The binder, a nanobody, covers a helix, a short stretch of strand and the neighbouring loops on a dinitrogenase iron-molybdenum cofactor biosynthesis domain-containing protein from Thermotogota. All structures and binding outcomes here come from computation, and none is measured.

Target: MKVLVTAEGDTAQASVCGRLARAPYFLIYDTQTEQWTSYANPYQQEHGMGSRFAQFAAQKGVQVVLGAAPGPNAKAALDTLGIKFALATGVTAQEALSQYLATHA

Starting binder: QVQLVESGGGLVQAGGSLRLSCAASGRTLGAPYMGWFRQAPGKEREFVAAISLLGKNTYYADSVKGRFTISRDNAKNTVYLQMNSLKPEDTAVYYCAAILFLNPATGTAKVAYWGQGTQVTVSS

Modelled complex:
């Protein structure tokens, strides 16, 4: 399973970003390998980010997104692609992931 | 609040076995690695073994490979170190650790939380 966390930095110790689709980094955790992969958001300042974000997540095989509440466009796109969302704020990316896995393992 | 409590240390003859346990509470379940370090008198604390959050990856210091096995039971929030074929040079205080970063090639680690330690003494 792949879980995406929107973050302020490129490591799992970075804070979850207060913006979902406009976060500077997307961090993807693979539960099969237990490895994080970081991606700088190349579209941070472009319009249409909700749909682009969801398409990016889908292309990476992401099944769950953790972060700040999605805007209407991001939520609609995630729903269309069958990608789950869970709210995570005020924590690091590693903490968000660990809390999610503890309640959904 | 995070606490790591070690148990299972003691005195054992060379060639014997011990099993150490580390009960974790609080947010230590979320650490990317849990592991064991040891410190003999007059020496620096050294890496012994580590296990990843879901238990799919394990790492060992060369000095303990084949003799020690790390495992975890996430339902009990507990990490174990099975120590077999013990030698007098294994005598040390063993510390449980919640590890934020591990370089498995060097054993270098950034540790978030340490346990209090448990003494292991291996007599000849």
């Amino acid at each position: 399973m792949k879980v995406l966390v929107t973050a302020e930095g490129d490591t799992a110790q970075a804070s979850v970003c207060g913006r979902l689709a406009r976060a500077p980094y997307f961090l993807i955790y693979d539960t099969q390998t237990e490895q994080w992969t970081s991606y700088a958001n190349p579209y941070q300042q472009e319009h249409g980010m909700g749909s682009r974000f969801a398409q990016f997540a889908a292309q990476k095989g992401v099944q769950v997104v953790l972060g700040a509440a999605p805007g209407p466009n991001a939520k609609a796109a995630l729903d269309t692609l069958g990608i789950k969302f869970a709210l995570a704020t005020g924590v690091t990316a590693q903490e968000a992931l660990s809390q999610y896995l503890a309640t959904h393992a | 609040q995070v606490q790591l409590v070690e148990s299972g240390g003691g005195l054992v003859q060379a060639g014997g076995s011990l099993r150490l346990s580390c009960a974790a509470s609080g947010r230590t379940l979320g650490a990317p690695y849990m592991g064991w370090f040891r410190q003999a008198p007059g020496k620096e604390r050294e890496f012994v073994a580590a296990i990843s959050l879901l238990g799919k990856n394990t790492y060992y210091a060369d000095s303990v490979k084949g003799r020690f096995t790390i495992s975890r039971d996430n339902a009990k929030n507990t990490v174990y170190l099975q120590m077999n074929s013990l030698k007098p040079e294994d005598t040390a205080v063993y510390y449980c650790a919640a590890i934020l970063f591990l370089n498995p090639a060097t054993g270098t680690a950034k540790v978030a939380y340490w346990g209090q330690g448990t003494q292991v003494t291996v007599s000849s």

Residues are numbered sequentially along each chain, not by an antibody scheme. At the start, the binder's CDR1 loop meets target helix residues Q94 and S98, while CDR2 gathers around target E34 on the strand. Each mutant carries swaps in the binder and is compared with the template, the best design so far.

## Position 57

What does N57H do in CDR2?

Prediction: The mutant underperforms in silico. N57 hydrogen-bonds to the backbone of target T33, whereas the histidine version cannot be placed reliably. The larger ring may not fit the loop as it sits in this template.

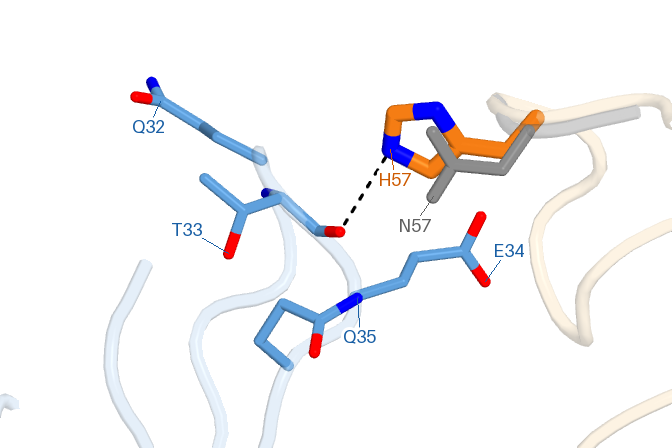
N57H beside target T33 and E34, with the old side chain gray, the new one orange and target residues blue. These views use one predicted model apiece and draw its polar contacts as dashes; the description keeps to bonds found in a majority of the models.

## Positions 52, 54 and 56

How does CDR2 take S52H, L54K and K56R?

Prediction: The mutant is a far poorer predicted binder. In the template, all three positions hydrogen-bond to target E34, and L54 also rests on target T31 and L101. The mutant has no dependable pose. Extra positive charge might seem to suit a glutamate, but these larger side chains may crowd the loop.

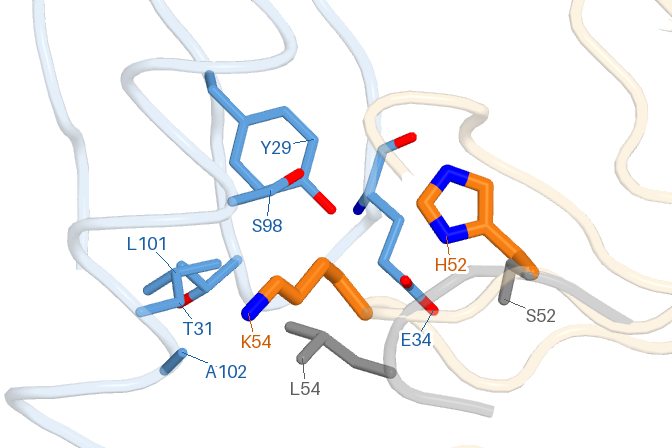
L54K and S52H overlaid on the earlier pose, near target T31, E34 and L101.

## Positions 32, 52 and 53

What follows from P32L in CDR1 with S52T and L53R in CDR2?

Prediction: Predicted affinity increases greatly, and this becomes the template. P32 touches only target Q94, while leucine reaches L97 and S98 too, plausibly burying more of the helix. T52 keeps the hydrogen bond to target E34 and adds close contact. R53 retains its backbone bond there and leans on target L101.

The pose shifts as well: binder Y33 gains a hydrogen bond to target Q94, and binder N57 trades the backbone of target T33 for that of E34. No single swap can take the credit.

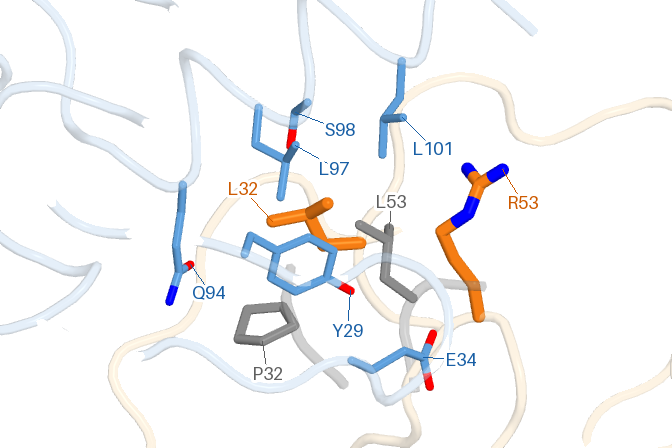
L53R and P32L with target E34, Q94, L97, S98 and L101.

## Positions 33, 54 and 101

What about Y33Q, L54N and F101H, one in each CDR?

Prediction: The mutant is predicted to bind worse. Binder Q33 still hydrogen-bonds to target Q94 but lacks tyrosine's packing. N54 bonds to the backbone of target Q32, and H101 bonds to target Q13 and T92, where phenylalanine simply packs. Meanwhile, binder L32 slips off target Q94 and L97. The new polar contacts apparently do not repay the lost fit.

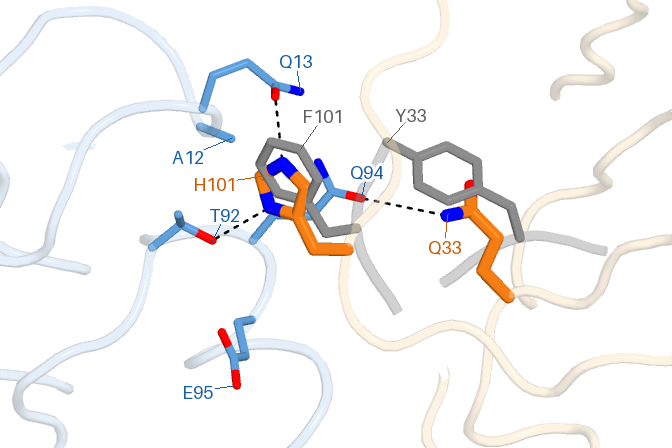
F101H and Y33Q near target Q13, T92, Q94 and E95.

## Positions 29, 101 and 102

How does L29F in CDR1 fare with F101Y and L102F in CDR3?

Prediction: Predicted affinity decreases sharply. In the template, L29 grazes target A102, F101 lies against target Q13, T92 and Q94, and the backbone of L102 bonds to Q13 and Q94. Every swap adds bulk, which may be why no clear pose emerges.

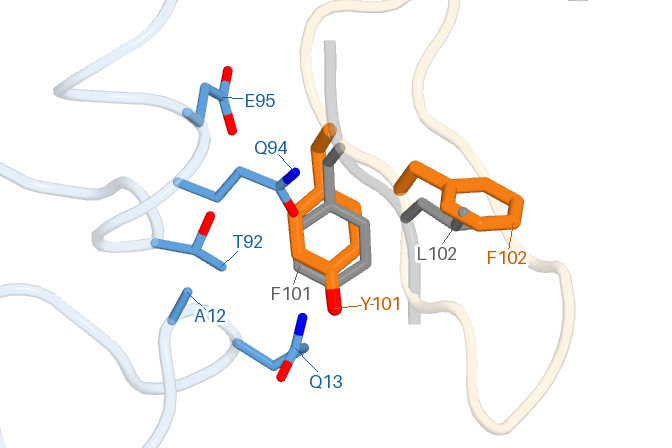
F101Y and L102F near target Q13, T92 and Q94.

## Position 33

What is the effect of Y33P in CDR1?

Prediction: The swap is predicted to be very harmful. Tyrosine both hydrogen-bonds to target Q94 and rests against it, and with proline the binder's placement is uncertain. Proline removes the ring and hydroxyl and restricts the backbone, any of which could matter.

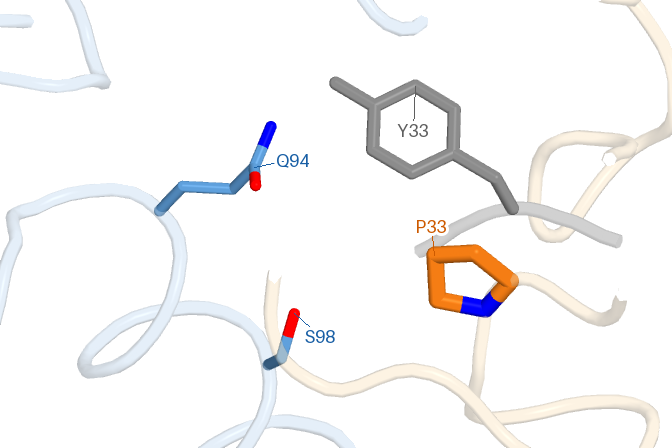
Y33P beside target Q94 and S98.

## Positions 56, 57 and 100

What happens with K56A and N57H in CDR2 plus L100F in CDR3?

Prediction: The mutant outperforms in silico and becomes the template. A56 gives up lysine's contact with target T33 but keeps the backbone bond to E34. H57 bonds to the backbones of both target residues, where asparagine reaches only E34. F100 shifts its packing from target S98 to E95.

N57H alone underperforms in the starting design, so its effect seems to depend on context, perhaps the shifted pose or the smaller neighbour.

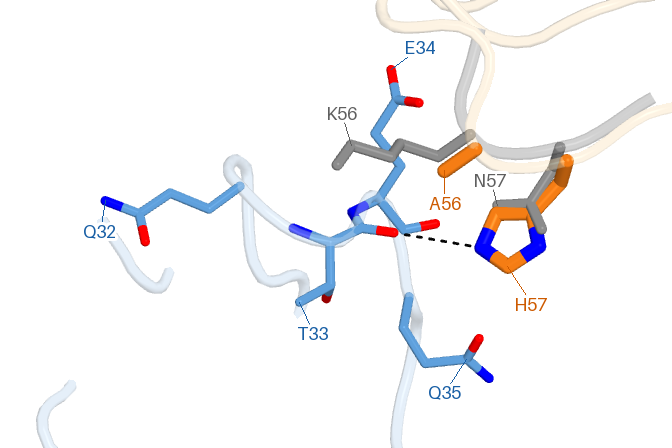
N57H and K56A beside target T33, E34 and Q35.

## Position 29

How does CDR1 respond to L29N?

Prediction: The swap is predicted to be helpful and is carried forward. Both residues touch target A105, and binder L54 loses contact with target Q32, so the contacts do not explain the gain. A polar side chain may suit this spot by the target's chain end.

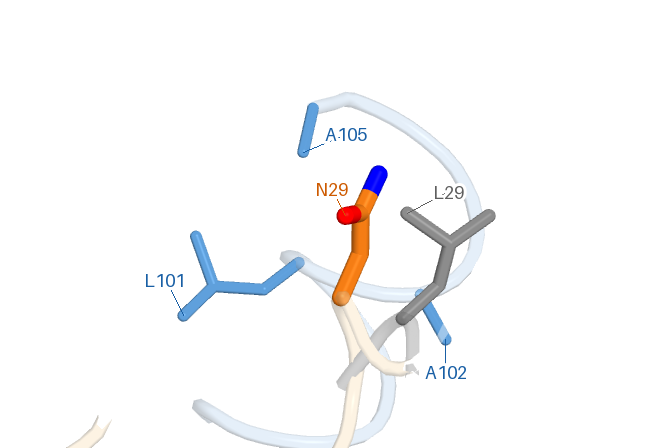
L29N near target L101, A102 and A105.

## Positions 30, 100 and 103

What comes of G30S in CDR1 with F100W and N103F in CDR3?

Prediction: The mutant is predicted to bind much worse. In the template, G30 bonds through its backbone to target S98, F100 touches target E95, and N103 touches target Q13. The mutant has no reliable pose. Lost glycine flexibility or the larger rings could be responsible.

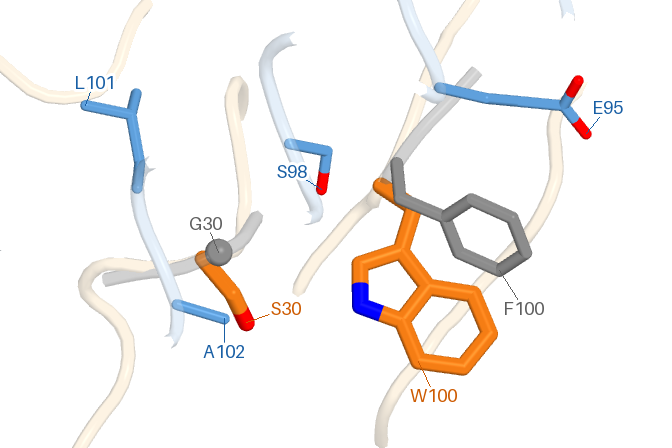
G30S and F100W near target E95, S98 and L101.

## Position 102

What does L102I do in CDR3?

Prediction: The mutant underperforms by a wide margin in silico. The backbone of L102 bonds to target Q13 and Q94, but with isoleucine only the Q94 bond survives. Binder F101 also leaves target Q13, and F100 leaves target E95. Isoleucine branches closer to the backbone, which may reshape the loop.

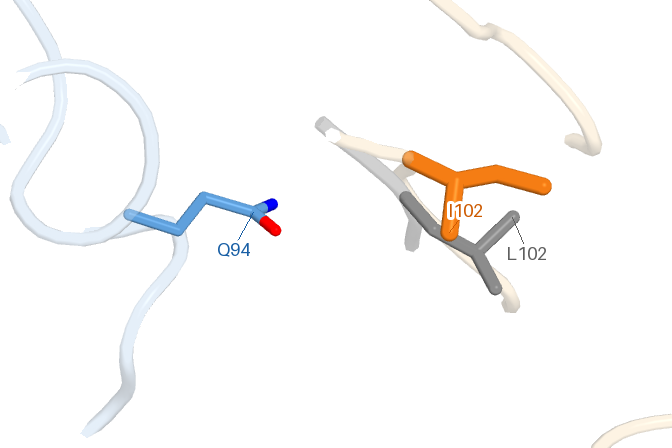
L102I beside target Q94.

## Positions 54, 55 and 100

How do L54I and G55L in CDR2 combine with F100Y in CDR3?

Prediction: Predicted affinity decreases steeply. I54 and Y100 keep their predecessors' contacts with target E34 and E95, and L55 adds one with target T33. However, binder A56 lets go of E34, and binder Y33 loses its hydrogen bond to target Q94. Replacing glycine may distort the CDR2 turn, though that swap is not isolated.

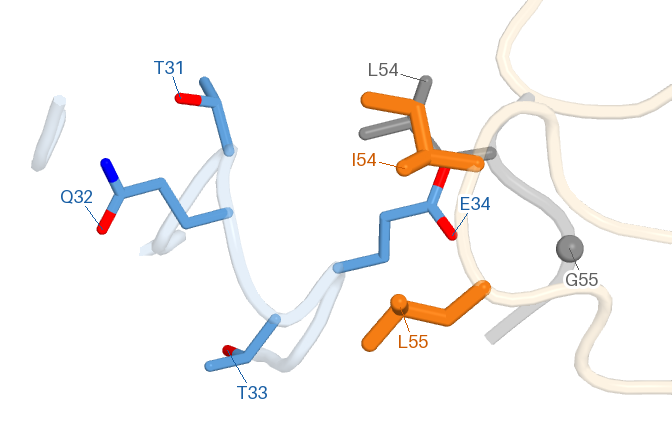
L54I and G55L near target T31, Q32, T33 and E34.

## Positions 54 and 110

What about L54P in CDR2 and K110R in CDR3?

Prediction: This is a much poorer predicted binder. In the template, the backbone of L54 bonds to target E34, and K110 forms a salt bridge with target E95. The mutant cannot be positioned with confidence. Arginine keeps the charge, while proline has no backbone NH to donate, making it the likelier cause.

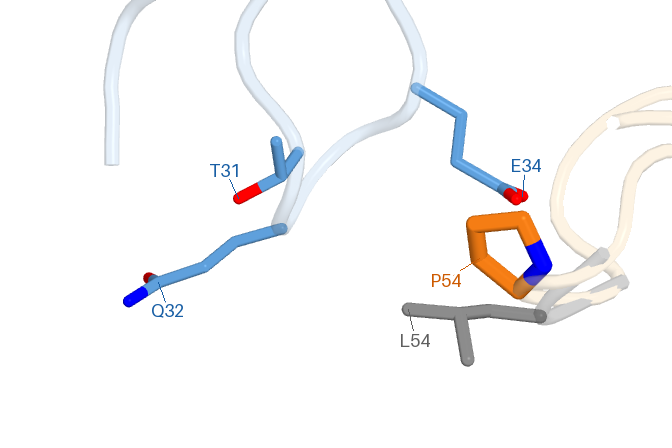
L54P overlaid on the earlier pose, near target T31, Q32 and E34.

## Positions 99 and 111

What follows from I99L and V111A in CDR3?

Prediction: The mutant is a better predicted binder and becomes the template. Neither position consistently touches the target, before or after. Binder K110 stops packing against target E95 but keeps its salt bridge. The contacts leave the gain unexplained, though the loop may settle more comfortably.

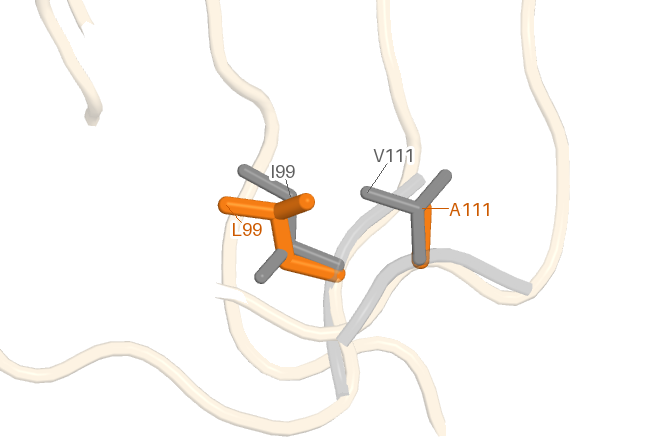
I99L and V111A, with no target residue close enough to be drawn.

## Position 52

How does T52V fare in CDR2?

Prediction: The swap is predicted to be severely harmful. T52 hydrogen-bonds to target E34 and sits against it, while the valine mutant has no convincing pose. Valine has nearly the same shape but no hydroxyl, which points to that hydrogen bond as important.

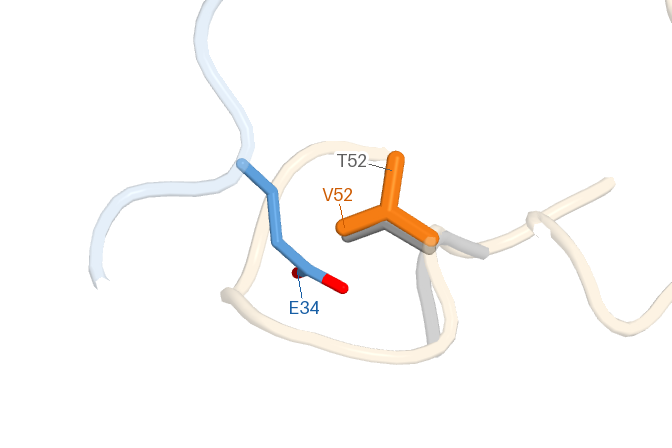
T52V overlaid on the earlier pose, beside target E34.

## Positions 29, 55 and 104

What happens with N29D, G55N and P104E, one in each CDR?

Prediction: The mutant is predicted to bind far worse. In the template, N29 touches target A105, G55 bonds through its backbone to target E34, and P104 brushes target Q13. The mutant's placement is unresolved. Added negative charge may be unwelcome near the target's glutamates, and losing glycine may strain CDR2.

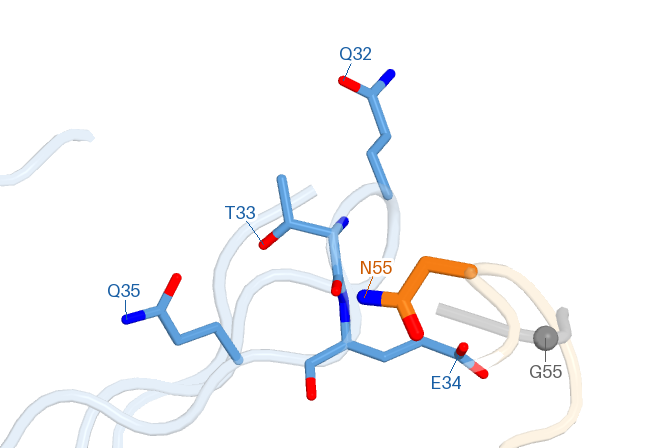
G55N overlaid on the earlier pose, near target T33 and E34.

## Positions 54, 57 and 101

What is the effect of L54G and H57F in CDR2 with F101V in CDR3?

Prediction: Predicted affinity decreases greatly. G54 keeps the backbone bond to target E34 but has no side chain to pack. F57 touches target E34 and Q35, yet cannot make histidine's bonds to the target backbone. V101 loses target Q13 and T92 while picking up E95, and binder L102 loses its Q13 bond. Both loops appear to loosen.

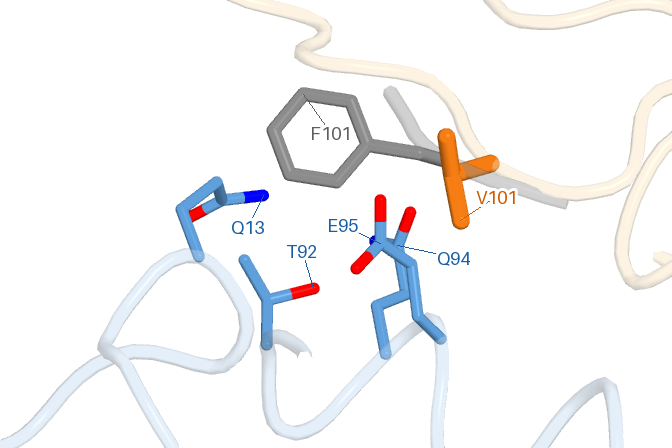
F101V near target Q13, T92, Q94 and E95.

## Positions 52 and 100

How do T52S in CDR2 and F100L in CDR3, both starting residues, fare now?

Prediction: The mutant underperforms in silico. S52 keeps the hydrogen bond to target E34 without threonine's packing. L100 contacts target S98 instead of E95. Binder Y33 also loses target Q94, and binder L32 loses target S98, suggesting that CDR1 sits less snugly on the helix.

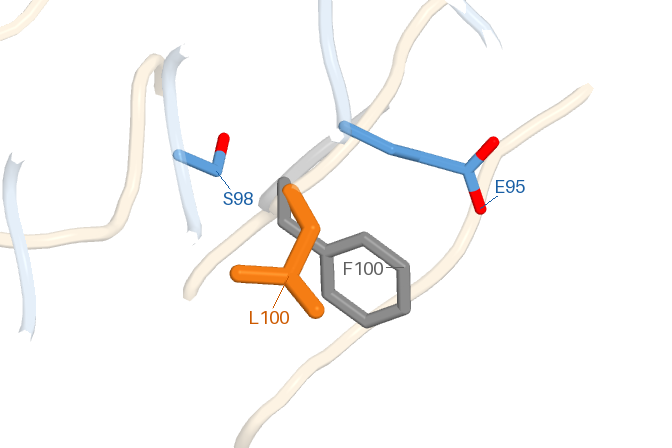
F100L beside target E95 and S98.

## Positions 31, 54 and 101

What comes of A31Q, L54Y and F101N, one in each CDR?

Prediction: The mutant is a far poorer predicted binder. A31 skims target S98, but glutamine finds no lasting contact. Y54 matches leucine's contacts with target E34. N101 hydrogen-bonds to target E95 but leaves Q13 and T92, and binder K110 loses its salt bridge to E95. The new bond seems a poor exchange.

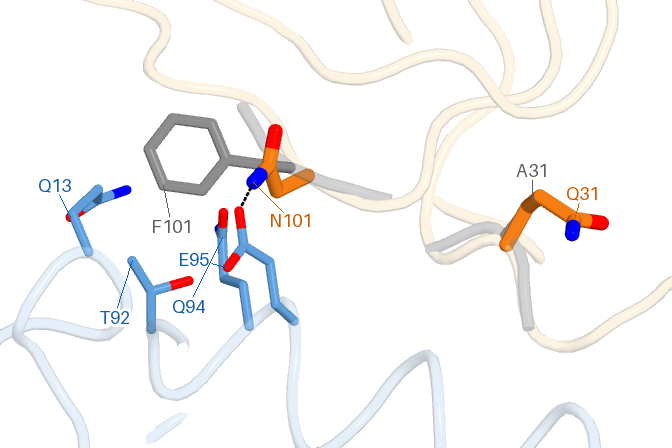
F101N and A31Q near target Q13, T92, Q94 and E95.

## What this target wants

The best design carries L29N, P32L, S52T, L53R, K56A, N57H, I99L, L100F and V111A. It is predicted to bind far better than the start, with a confidently modelled interface.

Final binder: QVQLVESGGGLVQAGGSLRLSCAASGRTNGALYMGWFRQAPGKEREFVAAITRLGAHTYYADSVKGRFTISRDNAKNTVYLQMNSLKPEDTAVYYCAALFFLNPATGTAKAAYWGQGTQVTVSS

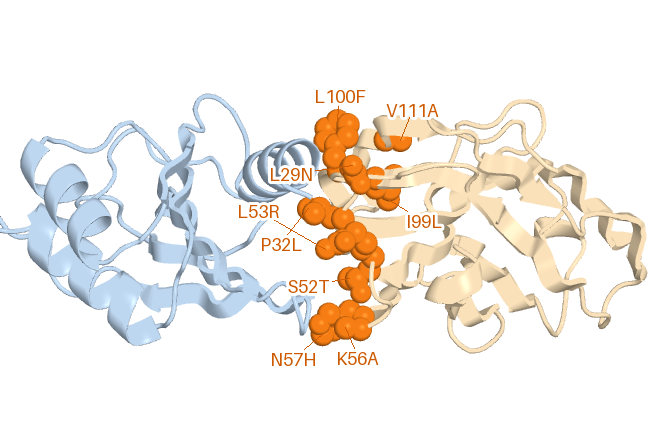
The whole final complex, with the target pale blue, the binder pale orange and side chains that differ from the start as orange spheres.

Around target E34, the predictions favor a CDR2 loop that offers backbone hydrogen bonds from positions 53 to 56, with threonine's hydroxyl at 52. In this setting, binder H57 bonds to the adjoining target backbone. Every mutant replacing binder L54 or G55 underperforms, though always alongside other swaps.

Along the target helix, they favor small, polar N29, flexible G30, hydrophobic L32, and Y33 bonding to target Q94. In CDR3, they favor aromatic F100 against target E95, F101 across target Q13, T92 and Q94, L102 with its backbone bonds intact, and positive K110 paired with E95. Binder L99 and A111 are favored as a pair despite making no steady contact.

The predictions argue against proline at binder position 33 and probably 54, valine at 52, isoleucine at 102, and, less directly, trading the ring of F101 for smaller or more polar side chains.